A proline in a loop, flanked by a histidine and a glycine, lay at the heart of this site on a bacterial DUF2442 domain-containing protein. The binder was an antibody Fv, and all structures and binding outcomes here were computed rather than measured.

Target: MNTDIKTIKALPDFKLQVELADGSRGVFDLRPHLGHPGMAALTDPAYFSRVTVLLGAATWPGGEDIAPETLAAQLQSLQVA

Starting Fv: VH: QVQLVESGGGLVKPGGSLRLSCVSSGFTFSDFFLSWVRQAPGGGLEWVANIGMDGGEAYYVDSVKGRFTSSRDNTKNSLFLQLNSLRAEDTGIYYCTRGETPFENWGQGTLVTVSS VL: DVVLTQSPLSLPVILGQPASISCRSSQSLLHKNGNNYLNWFQQRPGQSPRRLIYKASNRDSGVPERFSGSGSGTDFTLEISRVEAEDVGIYYCMQLLHEPITFGQGTKVEIK

Numbering runs sequentially along each chain; antibody residues are marked VH or VL, and unmarked residues are the target's. That proline, Pro37, initially lay against VH Trp47, VH Tyr59, VL Glu99 and VL Ile101.

The first mutant was VH Phe33→Arg + VL Leu97→Ser. The phenylalanine rested on Gly35, while the leucine grazed Pro37 and Gly38. It was a far poorer predicted binder, with no reliable pose. Glycine exposes backbone that suits a flat ring, so a flexible, charged replacement may have fitted badly.

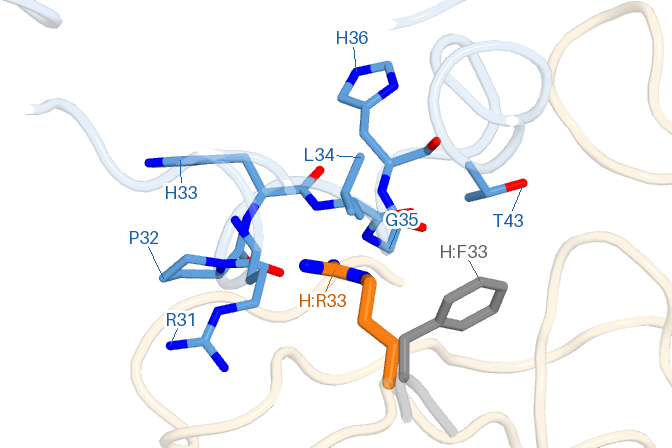
VH Phe33→Arg overlaid on the earlier pose near Leu34, Gly35 and His36, with the old side chain gray, the new one orange and target residues blue. Dashes in these pictures mark polar contacts in a single prediction; the text goes by what most predictions agree on, which may be fewer bonds.

VH Phe33→Leu + VL Tyr37→Arg replaced the rings touching Gly35 and Ala41, respectively. This was predicted to weaken binding, and the placement became uncertain. Both small target residues may prefer an aromatic cover, though either substitution could have been responsible.

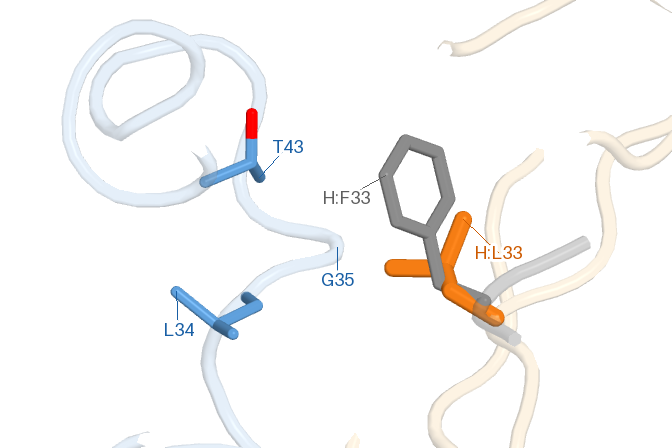
VH Phe33→Leu overlaid on the earlier pose beside Leu34, Gly35 and Thr43.

VH Asn50→Tyr changed a residue that packed against Gly35 and hydrogen-bonded to its backbone. Predicted binding weakened sharply, and no convincing complex emerged. Tyrosine probably could neither fit the space nor reproduce the amide's bond.

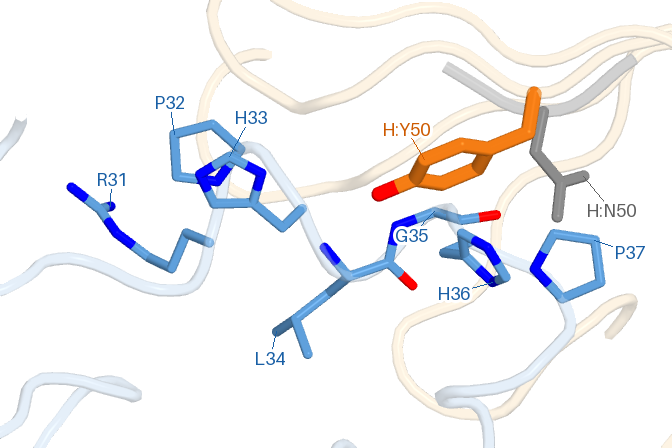
VH Asn50→Tyr overlaid on the earlier pose near Gly35, His36 and Pro37.

In VL His31→Asp + VL Tyr37→Leu, the original histidine touched Ala41 and Tyr47 and hydrogen-bonded to Glu64, and the tyrosine shared Ala41. The result was a much poorer predicted binder without a dependable pose. Aspartate would plausibly repel Glu64, and both rings were gone.

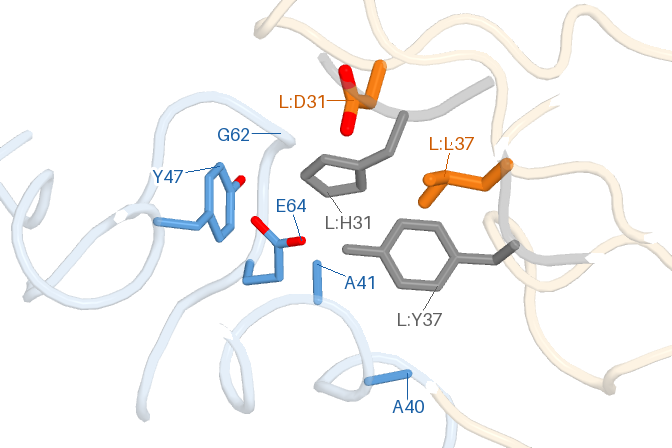
VL His31→Asp + VL Tyr37→Leu with Ala41, Tyr47 and Glu64.

VH Asp31→Trp + VL His31→Lys + VL Tyr37→Ile altered the same VL pair, plus an aspartate with no steady contact. These were predicted to weaken binding greatly, leaving the pose unresolved. Lysine could complement Glu64, so charge alone seemed insufficient; ring shape may have mattered, although the added tryptophan clouded the comparison.

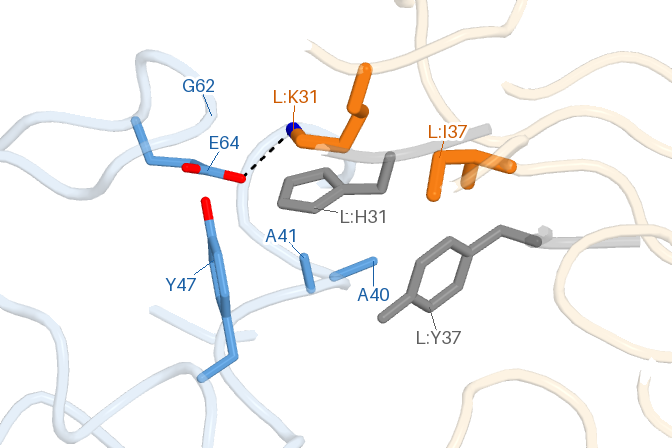
VL His31→Lys + VL Tyr37→Ile with Ala41, Tyr47 and Glu64.

Next came VL Lys32→Arg + VL Glu99→Leu, at residues lying against Pro61 and Gly62, and against Pro37, respectively. This made a poorer predicted binder. With no trustworthy pose, I could not separate the bulkier cation from the lost acid.

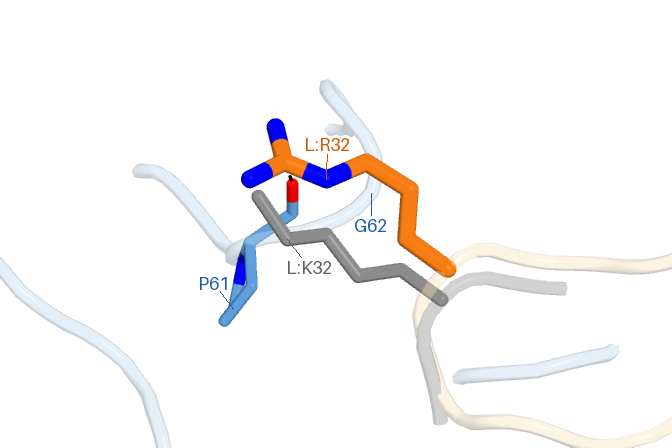
VL Lys32→Arg beside Pro61 and Gly62.

VL Glu99→Asp shortened the acid against Pro37 by one carbon. It was predicted to strengthen binding and became the running best. The aspartate still met Pro37, perhaps more snugly. Elsewhere, the VH Asp54 salt bridge to Arg31 and the VH Glu57 backbone bond to Pro32 disappeared, so the contacts did not explain the gain.

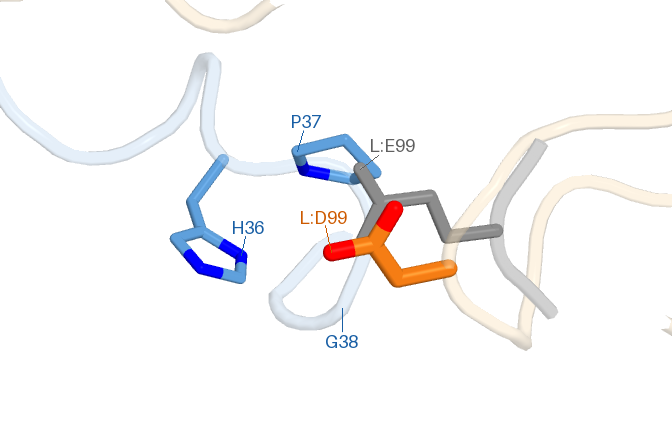
VL Glu99→Asp beside His36, Pro37 and Gly38.

VL Asn36→Ser + VL Asp99→Glu changed a residue without steady target contact and restored the longer acid at Pro37. Predicted binding was weaker than for the running best. The serine found no partner and the glutamate still touched Pro37, consistent with a preference for the shorter acid.

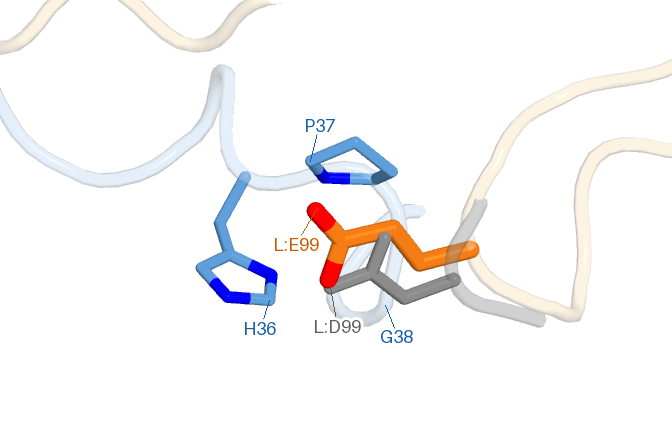
VL Asp99→Glu beside His36, Pro37 and Gly38.

VH Glu57→Phe + VL Asn33→Tyr put rings where the old side chains met His33 and Tyr47, respectively. The mutant was a poorer predicted binder. Yet the phenylalanine reached Pro32, His33 and Gln74, and the tyrosine Tyr47 and Arg50. The wider contact may have come at the cost of fit.

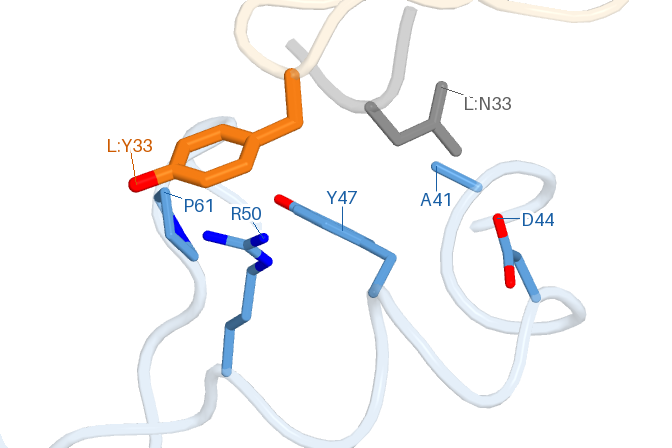
VL Asn33→Tyr near Tyr47 and Arg50.

VH Met53→Asp + VL Ile101→Leu changed residues packed against Arg31 and Pro37, respectively. The pair was predicted to strengthen binding, and both were carried forward. The aspartate formed a salt bridge with Arg31, the leucine stayed on Pro37, and VH Phe32 settled against Phe14, Arg31 and Leu34. Charge pairing was an attractive explanation, though neither substitution was tested alone.

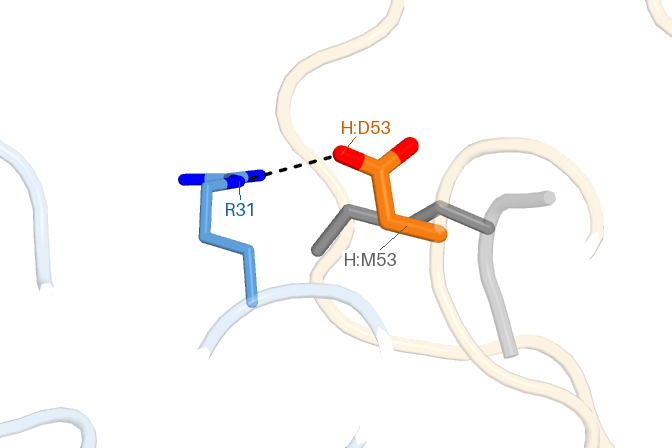
VH Met53→Asp beside Arg31.

In VH Ser30→Trp + VH Phe32→Tyr, the serine had only brushed Arg31, whereas the phenylalanine nestled among Phe14, Arg31, Leu34 and Thr43. The prediction was for weaker binding. Tryptophan still only skimmed Arg31, and tyrosine held no steady contact, suggesting that its hydroxyl did not suit this largely nonpolar patch.

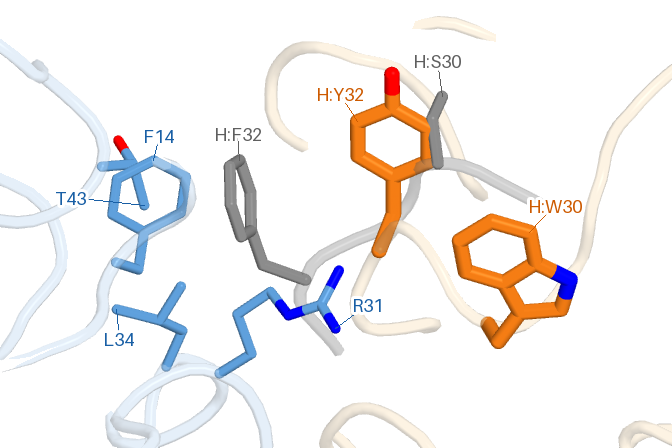
VH Ser30→Trp + VH Phe32→Tyr with Phe14, Arg31, Leu34 and Thr43.

VH Gly52→Thr + VH Gly56→Asp + VL Leu97→Tyr enlarged two glycines at the edge of Pro32 and the leucine bordering Pro37 and Gly38. A far poorer predicted binder resulted, with no credible placement. Crowding or altered loop shape was possible, but I could not single out a position.

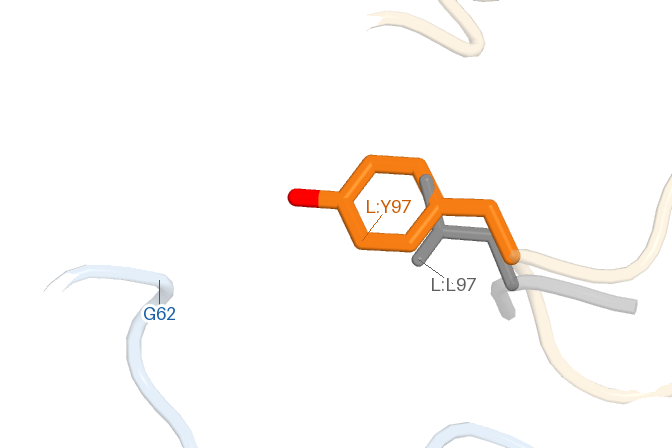
VL Leu97→Tyr with Gly62.

VL Leu97→Gln + VL Asp99→Ser replaced that same leucine and the acid resting on Pro37. This was predicted to weaken binding severely, and again no pose was secure. Every mutant lacking the leucine had fared badly, hinting that it supported its loop, though it was never changed alone.

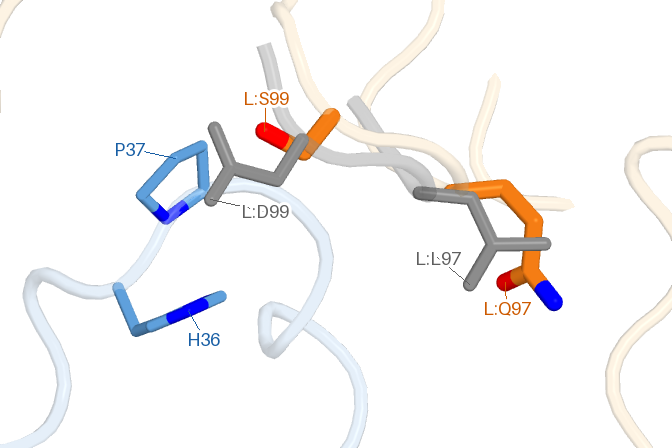
VL Leu97→Gln + VL Asp99→Ser near His36 and Pro37.

VL Lys32→Ile + VL Tyr37→Phe involved the lysine on Pro61 and Gly62 and the tyrosine now covering Ala40 and Ala41. This better predicted binder became the running best. Isoleucine packed against Tyr47 and Pro61, and phenylalanine kept both alanines. Together they probably suited the nonpolar surface while preserving the ring that earlier VL Tyr37 substitutions had removed.

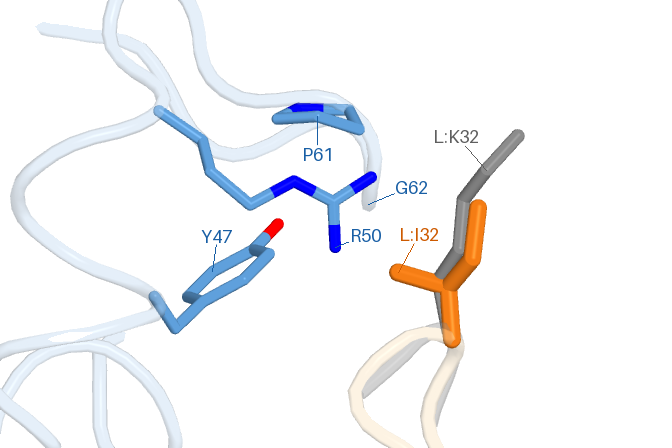
VL Lys32→Ile near Tyr47, Pro61 and Gly62.

VH Ser30→Asn changed a residue whose backbone by now hydrogen-bonded to Arg31. Predicted binding was essentially unchanged, and the running best stood. The asparagine only grazed Arg31, suggesting that little depended on this side chain.

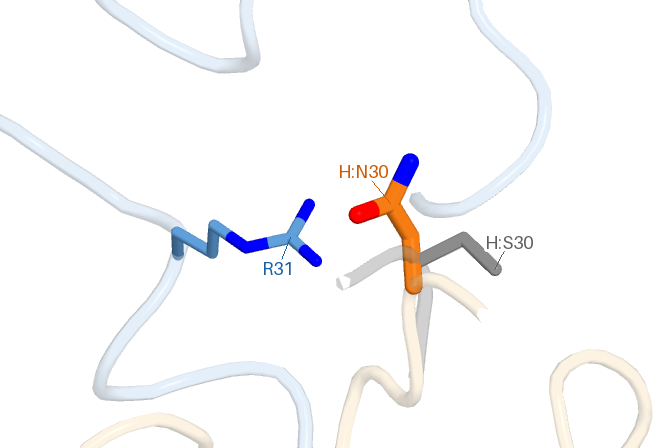
VH Ser30→Asn beside Arg31.

VH Ser30→Asn + VH Gly56→Ser + VH Glu57→Val combined that substitution with changes to the glycine skirting Pro32 and the glutamate, whose backbone again bonded to Pro32. The trio was predicted to strengthen binding and was kept. The asparagine's backbone bonded to Arg31, the serine grazed Pro32, and the valine lightly touched Pro32 and His33. Meanwhile VH Asp54 packed onto Pro32 and VH Tyr59 hydrogen-bonded to the His33 backbone. Since the asparagine alone had been neutral, the other two substitutions probably helped by reseating their loop.

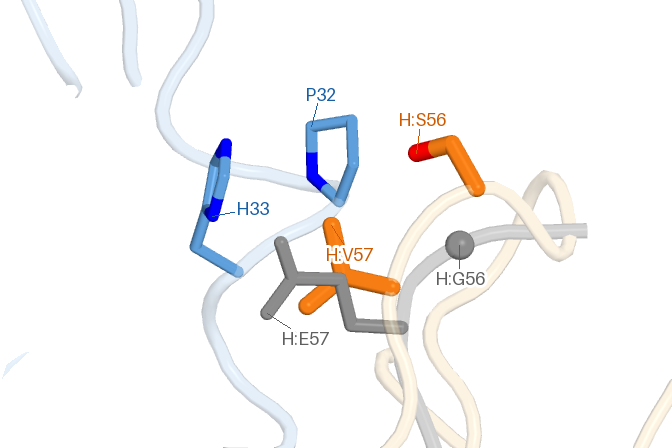
VH Gly56→Ser + VH Glu57→Val beside Pro32 and His33.

That mutant was the best overall, a far better predicted binder than the starting Fv, with a confidently modelled interface.

Final Fv: VH: QVQLVESGGGLVKPGGSLRLSCVSSGFTFNDFFLSWVRQAPGGGLEWVANIGDDGSVAYYVDSVKGRFTSSRDNTKNSLFLQLNSLRAEDTGIYYCTRGETPFENWGQGTLVTVSS VL: DVVLTQSPLSLPVILGQPASISCRSSQSLLHINGNNFLNWFQQRPGQSPRRLIYKASNRDSGVPERFSGSGSGTDFTLEISRVEAEDVGIYYCMQLLHDPLTFGQGTKVEIK

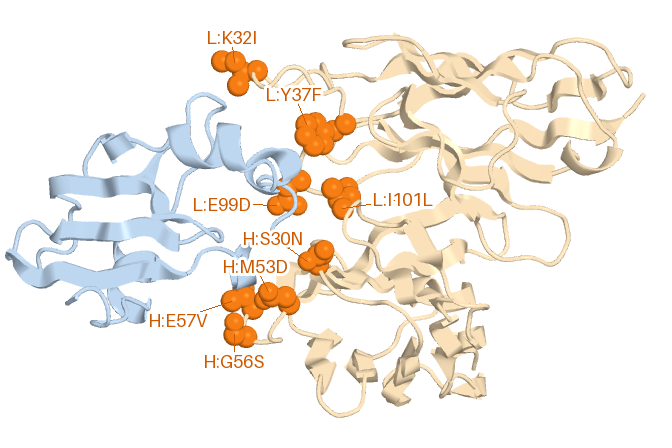
The final complex, with the target pale blue, the Fv pale orange and side chains that differ from the start as orange spheres.

The predictions favored close cover of the loop from Gly35 to Pro37: a ring at VH Phe33, a small hydrogen-bonding amide at VH Asn50, aromatics at VH Trp47 and VH Tyr59, a short acid at VL Asp99 and an aliphatic side chain at VL Leu101. On one flank, Arg31 paired with VH Asp53 while VH Phe32 occupied the patch around Phe14 and Leu34. On the other, VL His31 bonded to Glu64, and nonpolar VL Ile32 and VL Phe37 covered Tyr47, Pro61 and the alanines. The predictions disfavored bulk at VH Asn50 and, less certainly because those substitutions came in combinations, removing the contact rings, replacing VL Leu97, or adding a hydroxyl to VH Phe32 or large aromatics at the rim.